# Antibody Fv mutants against a DUF86 domain-containing protein

The target was a DUF86 domain-containing protein from Euryarchaeota.

Target sequence: MIHTHPIRSEKIRFLLSEIDLSLSIIQDNLPVTDDYDEFINLGLLKDGLYKRLEYILQSIFDICAILNRDLKLGVPMNDDDIIGNLVKSGYLDPEMGELLKDMKGLRNILVHQYGKINDVLVFDVLKTQLNDISAISEHLNRIISTNHS

Starting Fv, numbered sequentially along each chain: VH: EVQLVESGGALVQPGRSLRLSCAASGFTFSSFWMHWVRQAPGKGLEWVSGIHRTGDVTGYADSVKGRFTISRDNAKNSLYLQVNSLRAEDTALYYCVKYLLPVFPRGYKGNEYAYWGQGTLVTVSS VL: DIVMTQFPLSLPVTPGEPASISCRSSQSLGPGDAITFLDWYLQKPGQSPQLLIYLVSRRASGVPDRFSGSGSGTDFTLKISRVEAEDVGVYYCMQFNEDMTFGQGTRLEIK

The predicted pose of the binder on its target:
Amino acid sequence: MIHTHPIRSEKIRFLLSEIDLSLSIIQDNLPVTDDYDEFINLGLLKDGLYKRLEYILQSIFDICAILNRDLKLGVPMNDDDIIGNLVKSGYLDPEMGELLKDMKGLRNILVHQYGKINDVLVFDVLKTQLNDISAISEHLNRIISTNHS
Amino acid sequence: EVQLVESGGALVQPGRSLRLSCAASGFTFSSFWMHWVRQAPGKGLEWVSGIHRTGDVTGYADSVKGRFTISRDNAKNSLYLQVNSLRAEDTALYYCVKYLLPVFPRGYKGNEYAYWGQGTLVTVSS
Amino acid sequence: DIVMTQFPLSLPVTPGEPASISCRSSQSLGPGDAITFLDWYLQKPGQSPQLLIYLVSRRASGVPDRFSGSGSGTDFTLKISRVEAEDVGVYYCMQFNEDMTFGQGTRLEIK
């Protein structure tokens, strides 16, 4: 049996580096204080923070789609299939799968309902949950390392 | 262990005021939305007010706007409700409610997501 | 305010049989693939309410898998695949999309 085509690790590493860069940009520009009134009054900076968060979430989803194809996990019909295939194959544990579903939900709010985005929700994510995003990024990097080196 | 202990409920005449308090322990108080929810005798649950973990964002039910004021002191792990101009329809058991509004609820289970105290009774009667 | 309407208000059930409780919001709580803050609570006789289901479909810690939640938009459902005597009480749906609002409650009783 000829082996399947290799993982596009250069593309995935690029997306991982873009996630890490965007996390750094958010951290450098997010007010240190836990002050919602300060956050809501950031003007264009707030829009930039929203866009960086959206880009992070989209990049995570794009990596998962690449892994589905390159690891031959099945033809996903939607985003839930993409996550589900990674969990069923054992590349993601069920807890990480649930976290990715939460991130998909947040991404859909940011992309499709921008004018209805709950600013309080985004503030809480930016102030308190960026470590969950880092944890996903580290997990995805381990999948590449395990399947390449 | 999570604990929410409400106090300050009393029998009072219409038009009077009370201050309800909730002492919280067993969790990081400053990480949670806090709420007051009331239940009139034999009736269902009615949200009264909520306050964001920072204290900067508050909400009130229409039935209490302008009369009730929610506040919190994160240094004292305490939630407060100032209830003014009390009416007969404000008679209820008032619950203190801890509520996490997470996007990423990883690691949170049951009581860490939402937990209710035992309530403090406010009776408004002539 | 978002109004939450439950049906039925009274639900007599034979032990071992399934039960289903509906909750309808007066306006959409978002598309099904977005985060929807829709919870289900059980208040057993003489007790404070306790969380059963959060984020539409996630079971709280210690809640048996016979409880399941589903729905999107304006229509949400709590299902109990096999009712047990300990399930007696009043079930409330709650949304936290803007303000926190509760349904009227559904009293589940053993008949």

All structures and binding effects here were computed rather than measured, and may be mistaken.

## VH Lys109Tyr / VL Ile35Lys

This mutant ranked far lower than its parent, the starting design, and had no reliable pose. VH Lys109 in CDR-H3 had made no lasting contact, whereas VL Ile35 in CDR-L1 had rested on target Gly105, Leu106 and Ile109. A charge may suit that nonpolar patch poorly, although the tyrosine could also have been responsible.

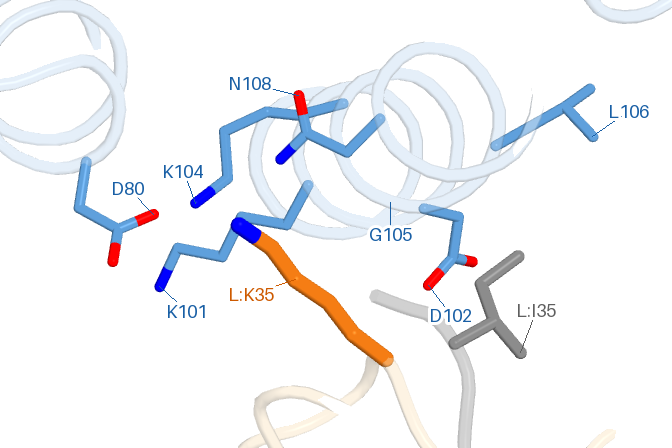
VL Ile35Lys overlaid on the parent's pose near target Gly105, Leu106 and Asn108, with the old side chain gray, the new one orange and target residues blue. Throughout, dashed lines are the polar contacts of just the one model drawn; the discussion ignores those that don't recur across predictions.

## VH Thr54Phe / VL Ile35Leu

The modelled interface deteriorated sharply, leaving no dependable placement. VH Thr54 in CDR-H2 had lain against target Asp34, and phenylalanine added bulk without polarity. Leucine kept VL position 35 hydrophobic but moved its branch point. Either change of shape might have spoiled the fit.

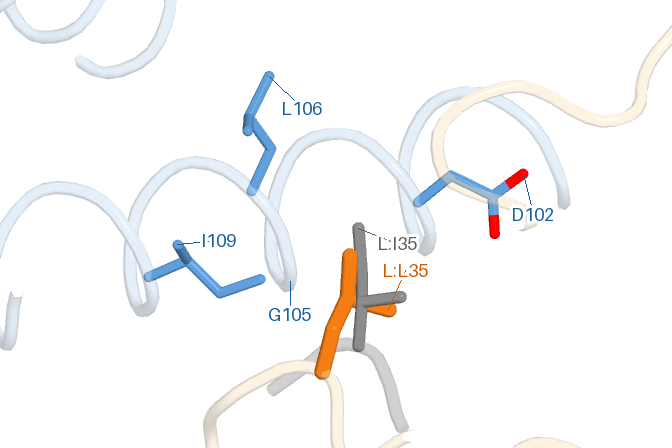
VL Ile35Leu with target Gly105, Leu106 and Ile109.

## VH Phe104Met / VL Arg58Thr

The pair ranked far below the parent, with its binding mode unresolved. VH Phe104 in CDR-H3 had filled a pocket lined by target Leu99, Met103, Leu106, Val125 and Ile133, where flexible methionine may be a poor substitute for a flat ring. Threonine also removed the charge that had paired VL Arg58, in CDR-L2, with target Asp102.

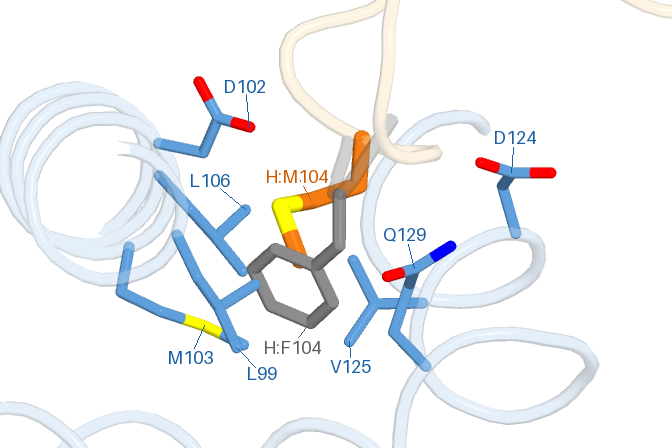
VH Phe104Met among target Leu99, Met103, Leu106 and Val125.

## VH Val57Ser / VL Arg58His

These mutations ranked much lower and yielded no trustworthy pose. VH Val57 in CDR-H2 had packed against target Tyr36 and Val120, to which serine offers little nonpolar surface. Histidine, shorter than arginine and mostly neutral, was unlikely to preserve the salt bridge to target Asp102.

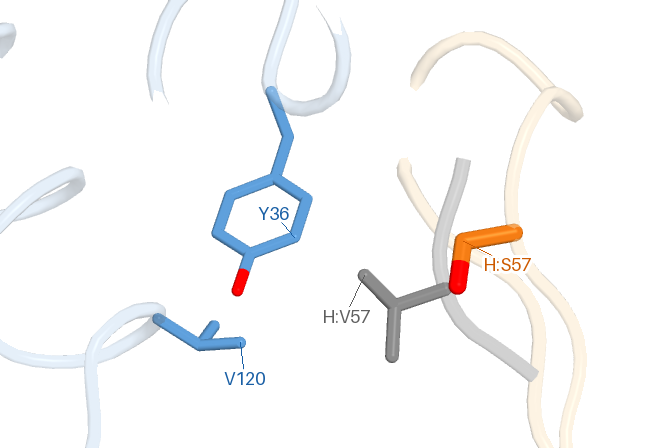
VH Val57Ser superimposed on the parent's pose beside target Tyr36 and Val120.

## VH Pro102Thr / VL Glu98Asp

The modelled interface improved, and this mutant became the parent. In CDR-H3, VH Pro102 had only grazed target Gln129, while threonine formed a hydrogen bond with it. In CDR-L3, VL Asp98 brushed target Lys116 and Ile117, where glutamate had held no contact.

The new bond plausibly helped, despite losses nearby. VH Phe104 gave up its backbone hydrogen bond to target Gln129, VH Val103 left target Val125, and VL Ile35 left target Ile109.

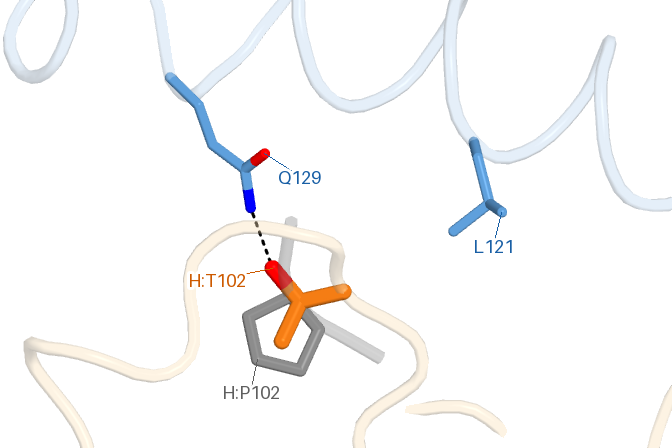
VH Pro102Thr with target Leu121 and Gln129.

## VH Thr54Leu / VH Val103Tyr

This combination fell far below the new parent. VH Leu54 still met target Asp34. In CDR-H3, VH Tyr103 kept valine's contacts with target Leu106 and Leu121, added Ile109 and Val125, and hydrogen-bonded to Asn118. However, VH His52 lost its packing on target Phe123, as did VH Asp56 on target Tyr36 and Asp37. The larger side chains may have gained local contact at the expense of CDR-H2's seating.

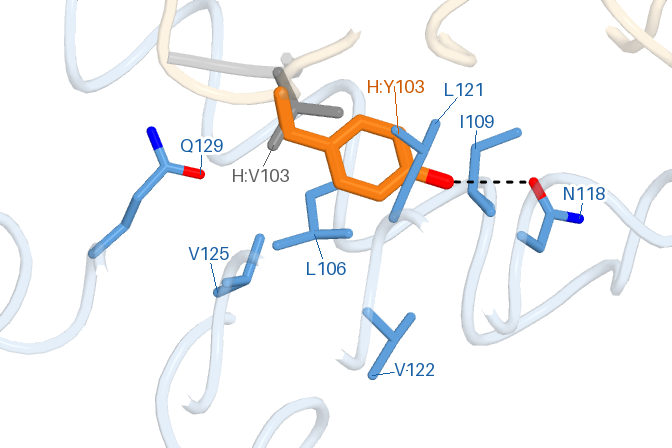
VH Val103Tyr with target Leu106, Ile109, Asn118, Leu121 and Val125.

## VH Leu101Gln / VH Phe104Leu

The ranking dropped steeply, and the complex could not be modelled with confidence. VH Leu101 in CDR-H3 had covered target Ile117 and Leu121, a hydrophobic surface ill suited to glutamine's amide. Leucine at VH position 104 remained nonpolar but may have underfilled the pocket.

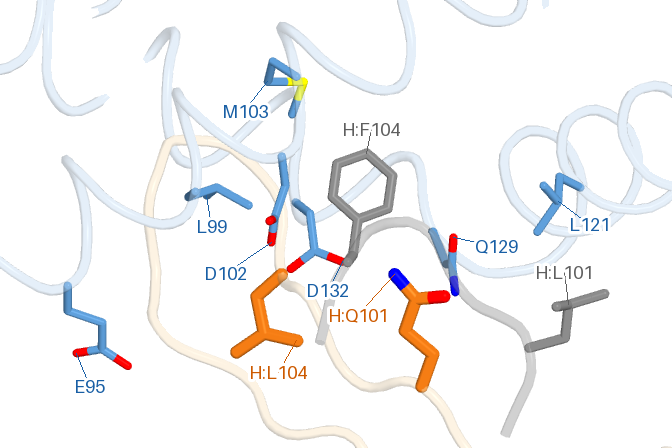
VH Phe104Leu and VH Leu101Gln laid onto the parent's pose, with target Leu99, Met103, Leu121 and Gln129.

## VH Thr54Phe / VL Asp33Gln

The mutant ranked lower. VH Phe54 retained target Asp34 and reached Phe123. In CDR-L1, VL Gln33 traded aspartate's packing on target Lys104 for a backbone hydrogen bond to Asn108, and VL Ile35 regained target Ile109.

Meanwhile VH Arg53 lost its salt bridge to target Asp34 and its packing on Asp124, though it gained a hydrogen bond to Thr128. Disturbing this arginine may have outweighed the added contacts.

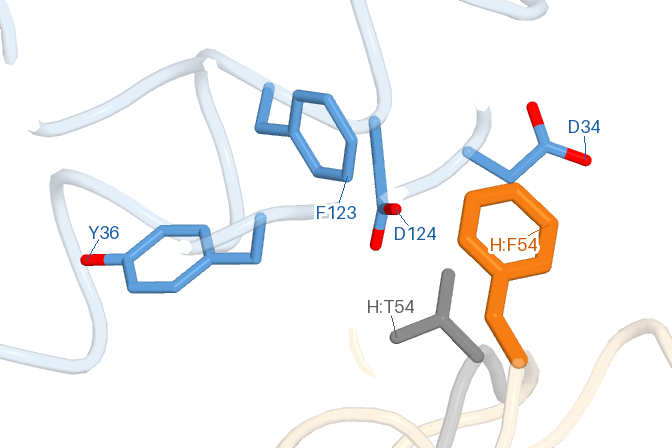
VH Thr54Phe with target Asp34, Tyr36, Phe123 and Asp124.

## VL Ile35Pro / VL Arg58His

The ranking was essentially unchanged, and the parent was kept. VL Pro35 maintained the contact with target Gly105 and added Ile109, while VL His58 no longer engaged target Asp102. That salt bridge therefore seemed dispensable here, unless proline compensated for it. This cast some suspicion on VH Val57Ser in the earlier pairing, although the parents differed.

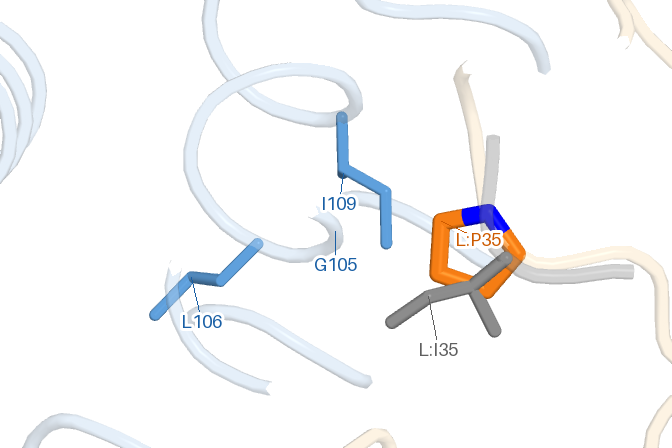
VL Ile35Pro with target Gly105, Leu106 and Ile109.

## VH Asp56Arg / VH Phe104Tyr

The modelled interface deteriorated greatly. In CDR-H2, VH Asp56 had sat close to the like charges of target Asp35 and Asp37. Arginine formed salt bridges with both, but gave up the packing and the hydrogen bond to target Tyr36's backbone.

VH Tyr104 lost phenylalanine's contacts with target Leu99, Leu106 and Asp132, and VL Phe96 left target Ile117. The added hydroxyl may have kept the ring from settling into its pocket, at a cost the salt bridges did not repay.

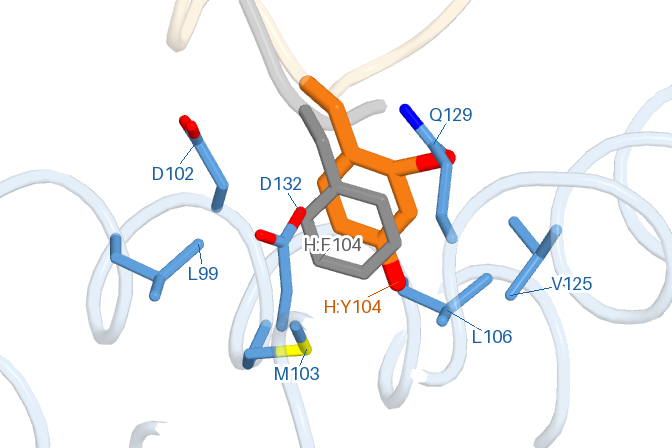
VH Phe104Tyr among target Leu99, Met103, Leu106, Val125 and Gln129.

## VH Thr102Gln / VH Phe104Arg / VL Ile35Gly

This triple mutant ranked below the parent. VH Gln102 lost threonine's hydrogen bond to target Gln129, and VH Arg104 kept only target Asp102 of phenylalanine's many partners. VL Gly35, lacking a side chain, merely skimmed target Gly105 and Ile109, while VH Val103 lost target Leu121. Reduced hydrophobic packing was a likely cause, though no single mutation could be blamed.

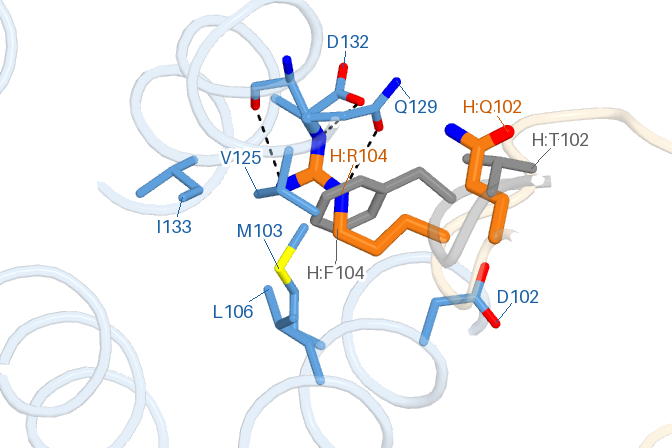
VH Phe104Arg and VH Thr102Gln with target Asp102, Met103, Leu106 and Gln129.

## VH Arg53Lys / VH Thr54Glu

A large drop in rank followed these CDR-H2 mutations. VH Arg53 had bridged target Asp34 and Asp124, but lysine held only Asp124. VH Glu54 left target Asp34 for a salt bridge with Lys127, and VH Asp56 drew away from target Asp37. Arginine's broad guanidinium group may be better at spanning two carboxylates, and glutamate may have been unwelcome on this acidic surface.

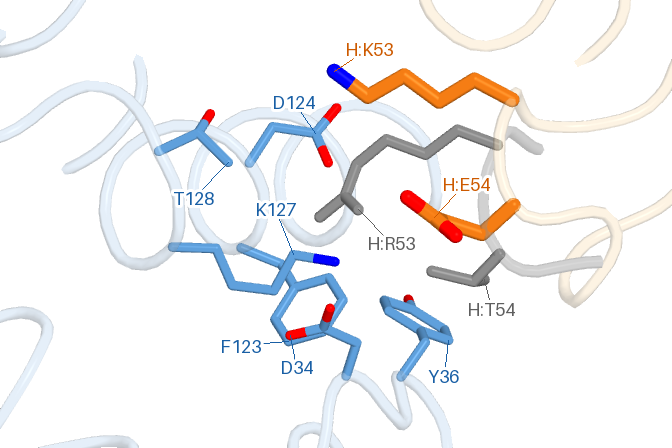
VH Arg53Lys and VH Thr54Glu with target Asp34, Asp124 and Lys127.

## VH Thr102Ser / VH Arg106Gln

The mutant ranked about level with the parent and was not carried forward. VH Ser102 preserved the hydrogen bond to target Gln129, suggesting that a small hydroxyl side chain sufficed. In CDR-H3, VH Gln106 gave up arginine's salt bridge to target Glu95 and its packing on Glu95 and Leu99, only grazing Asp102. Those contacts apparently contributed little.

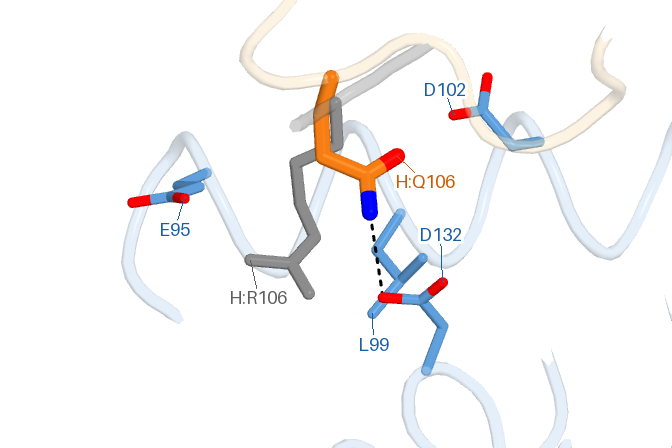
VH Arg106Gln with target Glu95, Leu99, Asp102 and Asp132.

## VH His52Ala / VH Arg53Asn

The modelled interface deteriorated severely, and no convincing pose emerged. VH His52 had packed on target Val120 and Phe123 and hydrogen-bonded to Asp124, roles that alanine is too small and nonpolar to fill. Neutral asparagine could not replace the two salt bridges of VH Arg53. Together, the mutations probably stripped CDR-H2 of its main hold.

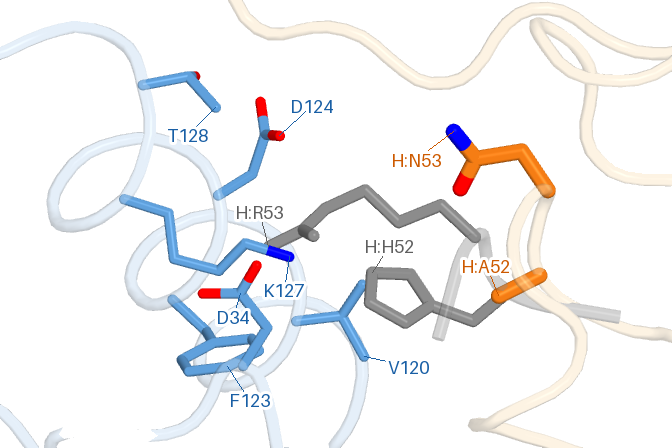
VH Arg53Asn and VH His52Ala with target Asp34, Val120, Phe123 and Asp124.

## VH Asp56Ser / VH Pro105Thr

This mutant ranked higher and took over as the parent. Serine removed the negative charge of VH Asp56 from beside target Asp35 and Asp37, keeping only faint contact with Tyr36 and Asp37. In CDR-H3, VH Pro105 had simply rested on target Asp102, whereas threonine hydrogen-bonded to it through both backbone and side chain. Proline has neither a backbone NH nor a hydroxyl to donate. Reduced repulsion and the new bonds could both have contributed.

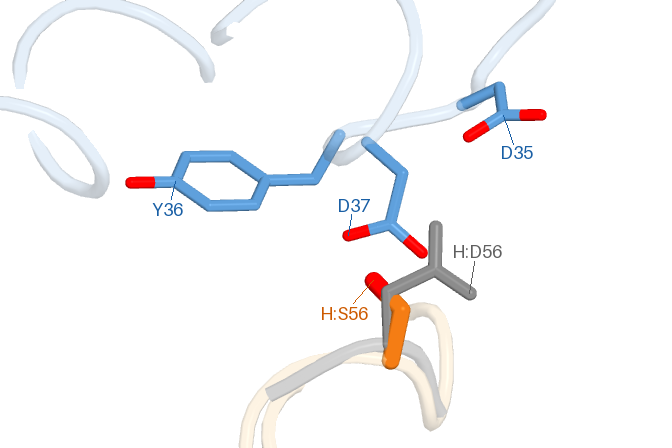
VH Asp56Ser with target Asp35, Tyr36 and Asp37.

## VH Tyr99Arg / VH Asn111Glu / VL Thr36Ile

The modelled interface improved, and all three mutations passed into the parent. None of these positions, two in CDR-H3 and one in CDR-L1, touched the target steadily before or after. VH Phe104 recovered its backbone hydrogen bond to target Gln129, but VL Phe96 lost target Ile117 and VL Asp98 lost a hydrogen bond to target Lys116's backbone. The contacts did not clearly explain the gain, which may have reflected loop shape.

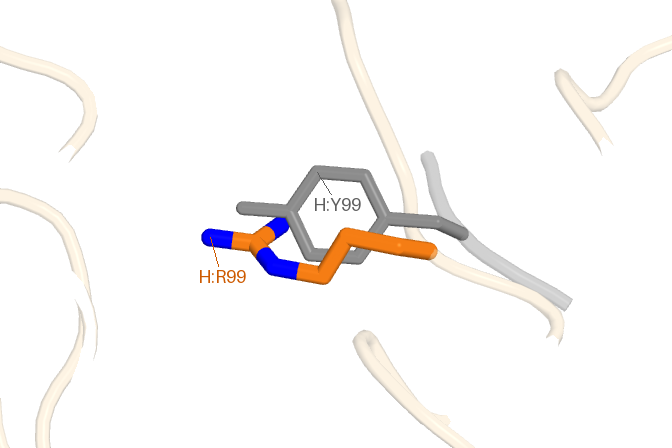
VH Tyr99Arg, with no target residue near enough to be drawn.

## VH Thr54His / VH Phe104Lys / VL Ile35Gly

These three mutations ranked far lower and left the pose uncertain. Lysine replaced the ring of VH Phe104 with a charge that would be costly to bury in its largely hydrophobic pocket. Histidine enlarged VH position 54 beside target Asp34, and glycine removed the VL side chain that had rested on target Gly105. Their separate effects could not be distinguished.

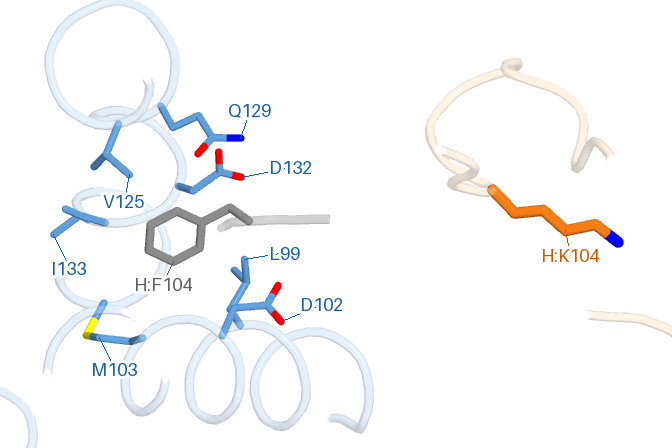
VH Phe104Lys overlaid on the parent's pose among target Leu99, Met103, Val125 and Ile133.

## The final design and what the predictions favor

The best design carried VH Asp56Ser/Tyr99Arg/Pro102Thr/Pro105Thr/Asn111Glu and VL Thr36Ile/Glu98Asp. It ranked far higher than the start, with a confidently predicted interface.

Final Fv: VH: EVQLVESGGALVQPGRSLRLSCAASGFTFSSFWMHWVRQAPGKGLEWVSGIHRTGSVTGYADSVKGRFTISRDNAKNSLYLQVNSLRAEDTALYYCVKRLLTVFTRGYKGEEYAYWGQGTLVTVSS VL: DIVMTQFPLSLPVTPGEPASISCRSSQSLGPGDAIIFLDWYLQKPGQSPQLLIYLVSRRASGVPDRFSGSGSGTDFTLKISRVEAEDVGVYYCMQFNDDMTFGQGTRLEIK

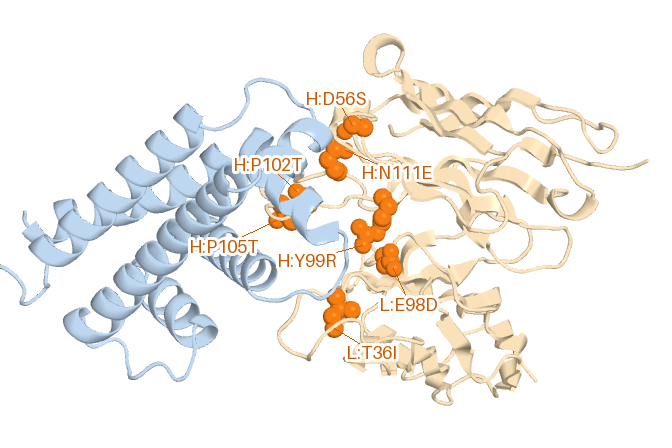
The final complex, with the target pale blue, the binder pale orange and side chains that differ from the start shown as orange spheres.

The predictions favored a hydrophobic center on CDR-H3, with VH Phe104 among target Leu99, Met103, Leu106, Val125 and Ile133, flanked by VH Leu101 and Val103 over target Leu121. Around it they favored small hydrogen-bond donors: threonine or serine at VH position 102 for target Gln129, and threonine at VH position 105 for target Asp102.

On CDR-H2, they favored VH His52 and Arg53 against target Asp124, with the arginine also reaching Asp34. Compact side chains completed that loop: VH Thr54, neutral VH Ser56 beside the target's aspartates, and VH Val57 on target Tyr36. At the edges, VL Ile35 covered target Gly105, with proline apparently tolerated, and VL Asp98 paired with target Lys116. The salt bridges of VL Arg58 and VH Arg106 appeared less important.

The modelled results argued against replacing VH Phe104 or Arg53, enlarging VH Thr54, or putting polar side chains on the hydrophobic patches. Every mutant combined several mutations, so these preferences remained inferences, but extra contacts did not pay off when the pocket packing or the hold of CDR-H2 suffered.